The target was a bacterial antibiotic biosynthesis monooxygenase.

Target sequence: MTEPRLVIWVEFTLQPGTREQFLDSVKRNAASSVQGEPGCRRFDVMVPQDGEDTVNLYEIYDDEAAFQAHLQTPHFAKFKSTVTEMILDQKIARLNVWENV

Starting nanobody, numbered sequentially along the chain: QVQLQESGGGLVQAGGSLRLSCAVSGSGILIRETDWYRQAPGKQRELVASLTDLGTRYYADSVKGRFTITRDNAKNTVYLQMNSLKPEDTAVYYCHATISSVSDPLRRKPYWGQGTQVTVSS

In silico complex, binder last:
Amino acid sequence: MTEPRLVIWVEFTLQPGTREQFLDSVKRNAASSVQGEPGCRRFDVMVPQDGEDTVNLYEIYDDEAAFQAHLQTPHFAKFKSTVTEMILDQKIARLNVWENV
Amino acid sequence: QVQLQESGGGLVQAGGSLRLSCAVSGSGILIRETDWYRQAPGKQRELVASLTDLGTRYYADSVKGRFTITRDNAKNTVYLQMNSLKPEDTAVYYCHATISSVSDPLRRKPYWGQGTQVTVSS
Repeated sequence: MTEPRLVIWVEFTLQPGTREQFLDSVKRNAASSVQGEPGCRRFDVMVPQDGEDTVNLYEIYDDEAAFQAHLQTPHFAKFKSTVTEMILDQKIARLNVWENV
Repeated sequence: QVQLQESGGGLVQAGGSLRLSCAVSGSGILIRETDWYRQAPGKQRELVASLTDLGTRYYADSVKGRFTITRDNAKNTVYLQMNSLKPEDTAVYYCHATISSVSDPLRRKPYWGQGTQVTVSS
């Protein structure tokens, strides 16, 4: 069995009125991650169809080491510093890819 | 309730050292990530250092090699050791933590300390 890729699923709950600014920042982090990190395979930024102050991320990394490398990048640090006051809470789940069709 | 209390700030000459402490109080908590931010007058708050519960550390380029973030799990206390201090390090330093309840471990909430002043004289 080859190693399953790591999925990071994030749900942010944001201060009202900050979602547009949050999306601007996270899209830059997403682009830098996919373009600049060999271990980042996918980084989708999503909004719920019915929510106003929630953003979801779907991130795929080669493994845990690749995700830890992501956390040490300057673009992640800039994103984190920019948005920290906007976040009311977040949920983070780790999943293994079972089947990639 | 979760509270963060910083200590260890003060006035120090350039080239000197300080150790900042951030004590995290509360029952039934999981400290997922701890950070130090700083804010100089007229500037935006910047991330200085981070430490995750898995041991991953981050340092801003301006402090790499001079600052060290550590955690004492028995005391629920995070430290920032600041060596070779420069006047440019003058700022209010804020402790920040992302914390879960043991009963809801996937949901993380942010908490801030009140800040401690660090002043580095030339």

All structures and effects on binding described here came from computational prediction, not laboratory measurement.

## Mutant 1: Arg32 to Tyr

The binder's Arg32, in CDR1, had no steady contact with the target. Replacing it with Tyr yielded a far looser predicted binder. The mutant could not be placed reliably, and the original contacts did not explain the loss.

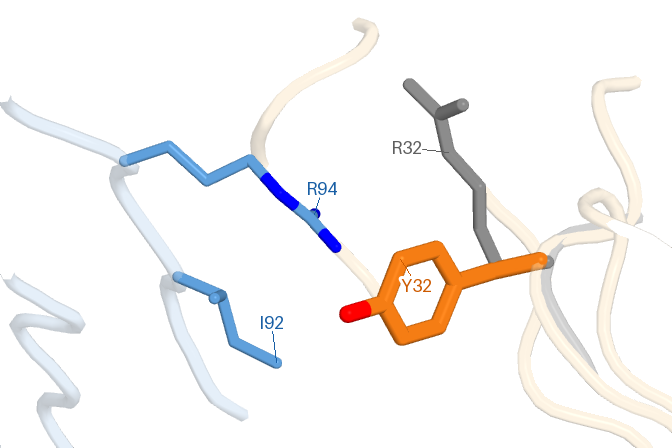
Arg32 to Tyr, overlaid on the earlier pose, with the old side chain gray, the new one orange, and target Ile92 and Arg94 blue. The close-ups each come from a single predicted structure, whose polar contacts are dashed; the description keeps to bonds found in a majority of the models.

## Mutant 2: Leu106 to Thr

Leu106, in CDR3, made a backbone-to-backbone hydrogen bond with Ile92 in a target strand. Of the working design and the Thr mutant, the better predicted binder was the working design. The bond survived, so the cost may have come from the side chain's greater polarity.

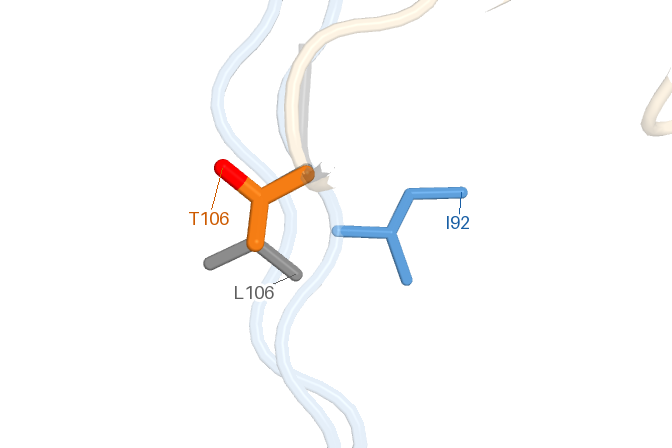
Leu106 to Thr, beside target Ile92.

## Mutant 3: Arg108 to Asn

Arg108, also in CDR3, hydrogen-bonded to target Gln90 through both backbones, rested against target Ile92, and lay near the like-charged target Arg94. In predicted binding, Asn was a large step backward. No dependable pose emerged; a short, polar side chain probably covered Ile92 poorly.

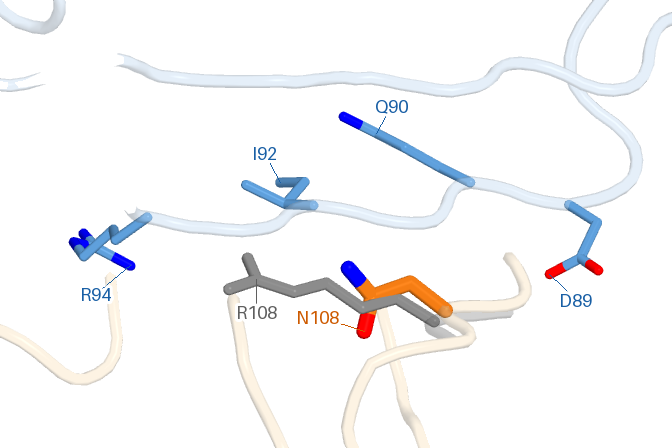
Arg108 to Asn, with target Asp89, Gln90, Ile92 and Arg94.

## Mutant 4: Ser50 to Arg

Ser50, in CDR2, hydrogen-bonded to Lys80 on a target helix. The prediction for Arg was a large loss of affinity. The complex was uncertain, but a long, positive side chain would plausibly have crowded and repelled the lysine.

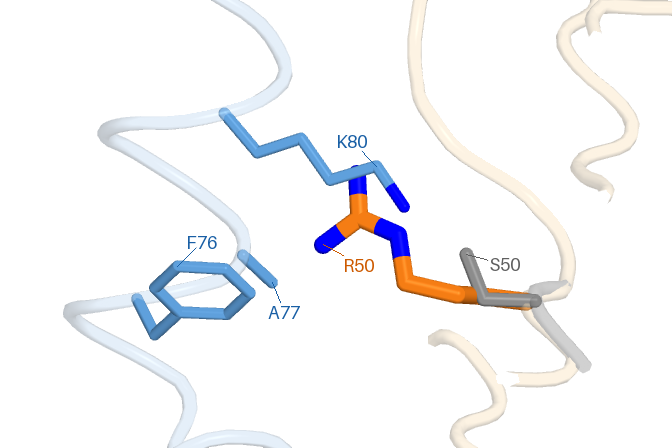
Ser50 to Arg, overlaid on the earlier pose near target Phe76, Ala77 and Lys80.

## Mutant 5: Arg108 to Lys

Lys replaced the arginine that touched target Gln90 and Ile92. This edit yielded a looser predicted binder, with no trustworthy pose. Lysine kept the positive charge near target Arg94 while perhaps offering Ile92 less surface.

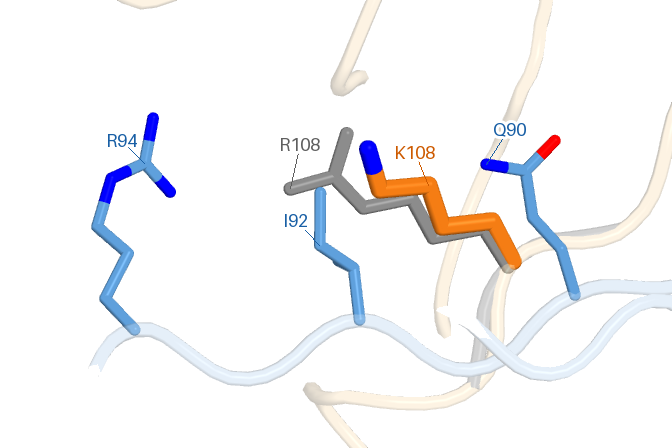
Arg108 to Lys, with target Gln90, Ile92 and Arg94.

## Mutant 6: Pro110 to Val

Pro110, in CDR3, lay against target Leu88. Between the working design and the Val mutant, the prediction strongly favored the working design. The mutant's placement was unresolved. Since both residues are nonpolar, the loss may have reflected proline's ability to hold the loop in shape.

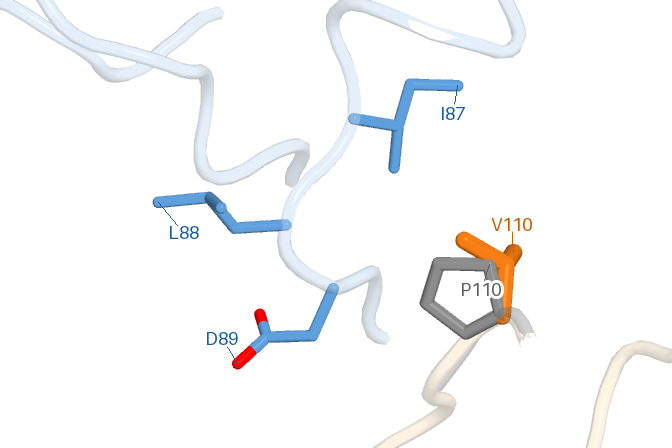
Pro110 to Val, overlaid on the earlier pose near target Ile87, Leu88 and Asp89.

## Mutant 7: Arg107 to Phe

Arg107, in CDR3, formed a salt bridge with target Asp89 and touched target Lys91 despite their like charges. For modelled binding, Phe was a major setback. No reliable complex was found, probably in part because an uncharged ring could not replace the salt bridge.

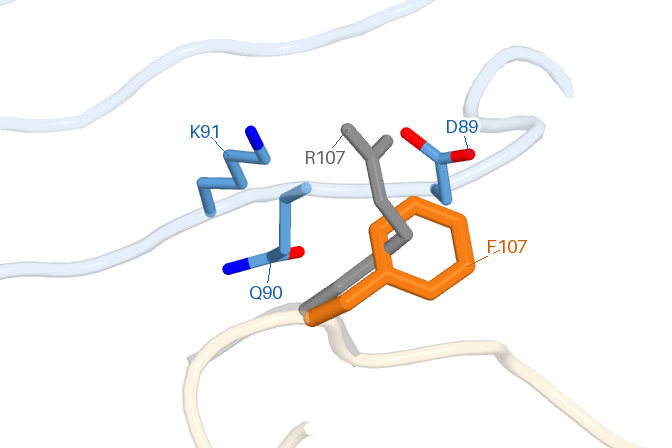
Arg107 to Phe, overlaid on the earlier pose near target Asp89, Gln90 and Lys91.

## Mutant 8: Glu33 to Trp

Glu33, in CDR1, formed a salt bridge with target Lys80. The computed effect of Trp was a large gain in affinity, and this mutant became the working design. The indole lay against target Leu71, Phe76 and Lys80, suggesting that this largely nonpolar patch suited a ring better than a carboxylate. Elsewhere, binder Leu54 reached target Glu64, while binder Tyr37 left target Ser81 and binder Ser50 lost its hydrogen bond.

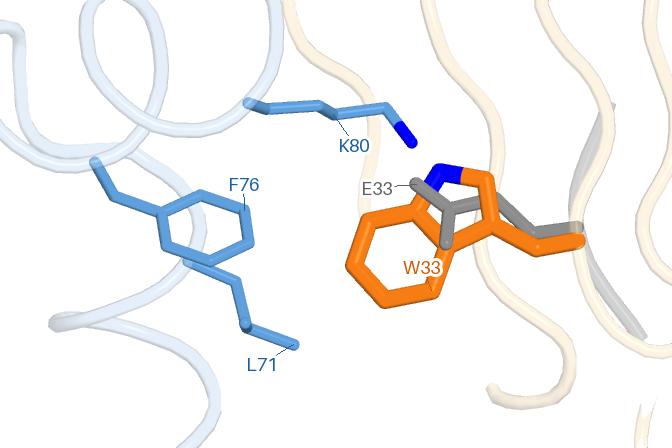
Glu33 to Trp, with target Leu71, Phe76 and Lys80.

## Mutant 9: Asp35 to His

Asp35, in CDR1, also formed a salt bridge with target Lys80. Changing it to His yielded a much weaker predicted binder, whose position was uncertain. With Glu33 gone, the edit had likely removed the lysine's remaining acidic partner.

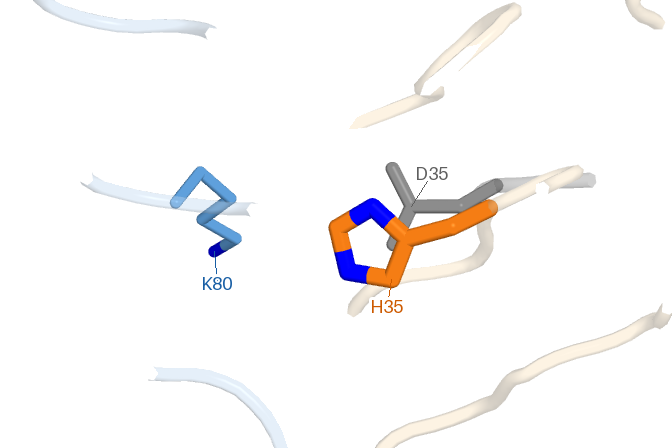
Asp35 to His, beside target Lys80.

## Mutant 10: Arg107 to Tyr

Tyr replaced the arginine that paired with target Asp89 and touched target Lys91. Of the two designs, the working design was predicted to bind better. Tyr107 touched only Lys91, while binder Leu106 also met Lys91 and binder Lys109 took up a salt bridge with Asp89. As with Phe, a ring apparently could not make up for the arginine's charge pairing.

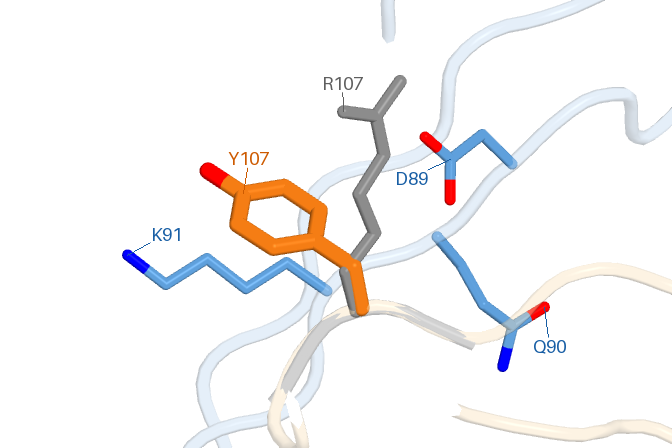
Arg107 to Tyr, with target Asp89, Gln90 and Lys91.

## Mutant 11: Arg108 to Tyr

Arg108 still held its backbone bond to target Gln90 and lay against target Ile92. In predicted binding, Tyr was an improvement, and it joined Trp33 in the working design. Both contacts remained, and binder Thr52 gained a hydrogen bond to target Gln68 as binder Lys109 settled against target Asp89. Unlike Asn or Lys, Tyr was both large and neutral, which probably suited covering Ile92 near the target's positive Arg94.

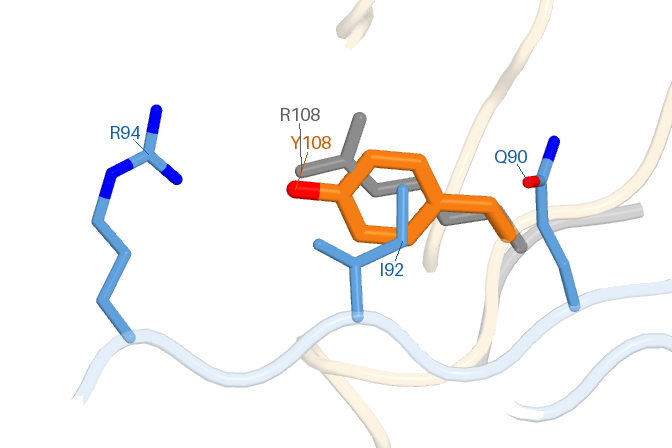
Arg108 to Tyr, with target Gln90, Ile92 and Arg94.

## Mutant 12: Trp33 to Asn

Trp33 now rested on target Leu71 and Phe76. The prediction for Asn was no real change in affinity, and Trp stayed. Asn33 only grazed target Lys80; binder Leu47 gained contact with that lysine, and binder Lys109 left target Asp89. The earlier gain at position 33 may therefore have owed more to removing glutamate than to adding the ring.

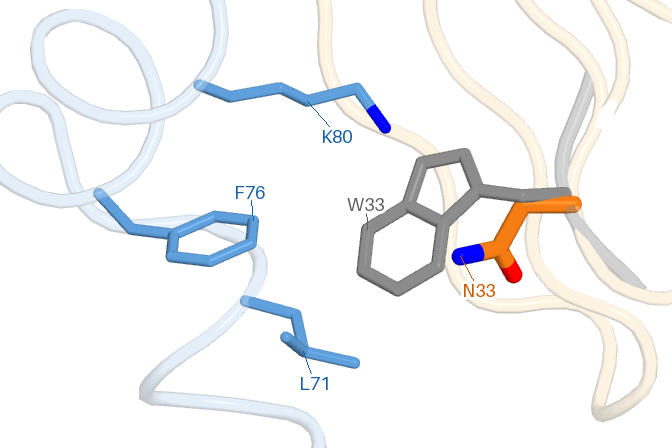
Trp33 to Asn, with target Leu71, Phe76 and Lys80.

## Mutant 13: Ser50 to Pro

By this point, Ser50 only brushed target Lys80. Substituting Pro yielded a looser predicted binder. Pro50 brushed the lysine too, binder Leu47 moved against it, and binder Lys109 traded its packing on target Asp89 for a salt bridge. These contacts did not explain the loss, though proline may have strained the binder's backbone.

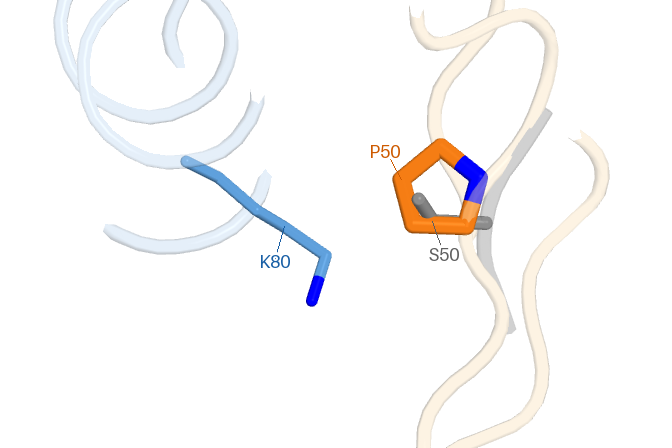
Ser50 to Pro, beside target Lys80.

## Mutant 14: Thr52 to Phe

Thr52, in CDR2, hydrogen-bonded to target Gln68. Of the working design and the Phe mutant, the better predicted binder was the mutant, which was carried forward. The ring gave up the hydrogen bond to lie against target Leu71 and Phe76, and burying this hydrophobic patch probably outweighed the lost bond. In the framework, binder Leu47 gained contact with target Lys80, and binder Trp112 with target Glu85.

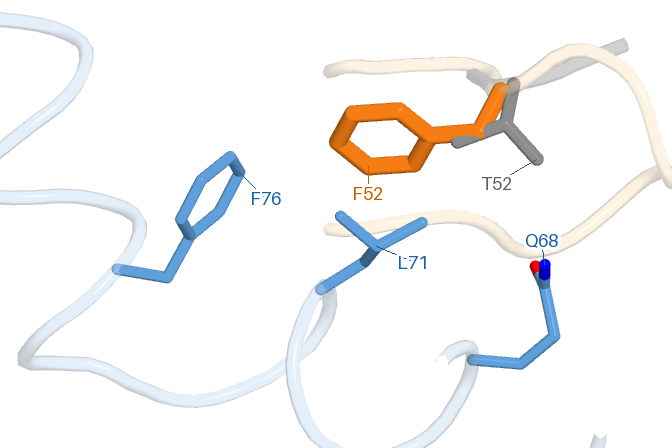
Thr52 to Phe, with target Gln68, Leu71 and Phe76.

## Mutant 15: Tyr58 to Phe

Tyr58, in CDR2, lay against target Gln72 and Ala77. For modelled binding, Phe was neither a gain nor a loss, and Tyr was retained. The same contacts persisted, suggesting that the hydroxyl contributed little.

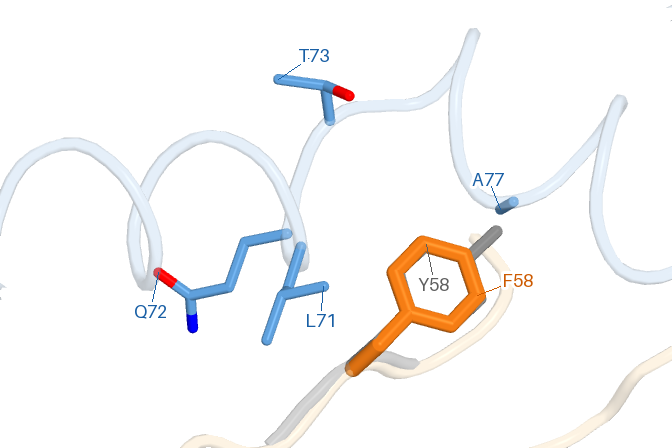
Tyr58 to Phe, with target Leu71, Gln72, Thr73 and Ala77.

## Mutant 16: Tyr108 to Met

Tyr108 bonded to the backbone of target Gln90 and covered target Ile92. With Met, the expected affinity was about the same, so Tyr stayed. Met108 kept both contacts and also leaned on Gln90, so a long, neutral side chain seemed sufficient without a ring. Binder Trp33 regained target Phe76, binder Arg32 approached the like-charged target Arg94, and binder Leu47 left target Lys80.

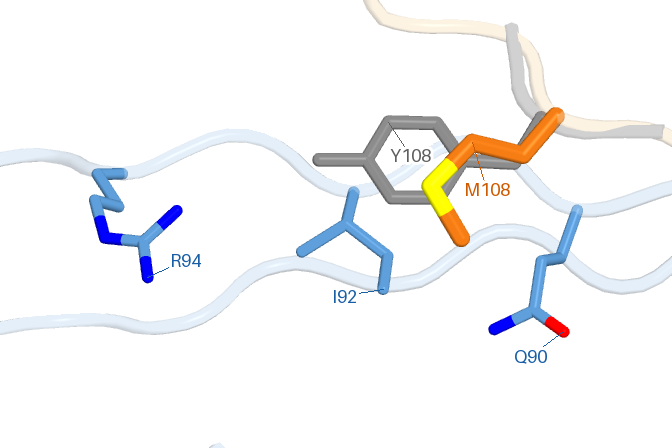
Tyr108 to Met, with target Gln90, Ile92 and Arg94.

## Mutant 17: Leu106 to Val

Leu106 touched target Lys91 and kept its backbone bond with target Ile92. Val yielded a predicted binder equivalent to the working design, and Leu was kept. The bond held, although the Lys91 contact disappeared and binder Leu47 left target Lys80. Val resembles Thr in shape, so polarity may explain their different outcomes, though they were tried in different backgrounds.

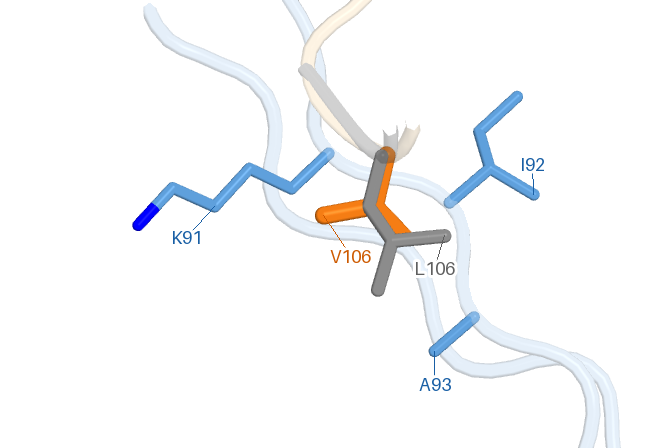
Leu106 to Val, with target Lys91, Ile92 and Ala93.

## The final design

The best design carried Glu33 to Trp, Thr52 to Phe and Arg108 to Tyr, and was predicted to bind far better than the starting nanobody. In its confidently modelled interface, Phe52 covered target Leu71 and Phe76, while Trp33 now lay against target Ile92.

Final sequence: QVQLQESGGGLVQAGGSLRLSCAVSGSGILIRWTDWYRQAPGKQRELVASLFDLGTRYYADSVKGRFTITRDNAKNTVYLQMNSLKPEDTAVYYCHATISSVSDPLRYKPYWGQGTQVTVSS

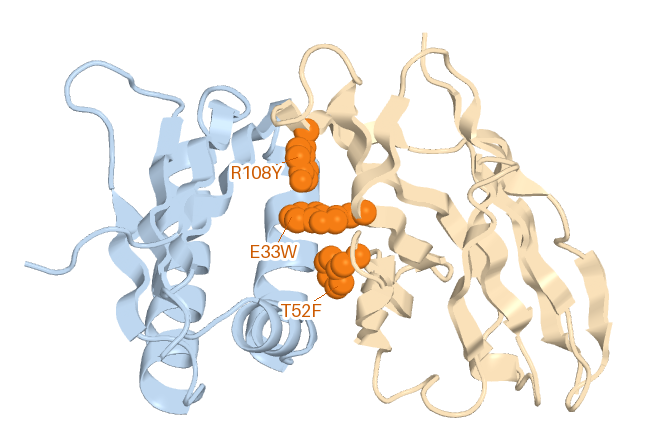
The whole final complex, with the target pale blue, the binder pale orange, and side chains that differ from the start as orange spheres.

## What the predictions favored

Along the target's helical face, the predictions favored an aromatic ring at binder position 52 over Leu71 and Phe76, Asp35 opposite Lys80, and Ser at 50. Position 33 did better uncharged, with Trp and Asn comparable, and either Tyr or Phe served at 58. The binder's Tyr37, Arg45, Leu47 and Trp112 also contacted this face but were never varied.

Along the target strand, they favored backbone bonds from binder positions 106 and 108, with nonpolar Leu or Val at 106 and large, neutral Tyr or Met at 108. Arg107 was preferred opposite target Asp89, and Pro110 against target Leu88.

The binder edits to avoid, by these predictions, were His at 35, Arg or Pro at 50, Thr at 106, Phe or Tyr at 107, Asn or Lys at 108, Val at 110, and Tyr at 32, even though Arg32 had no steady target contact.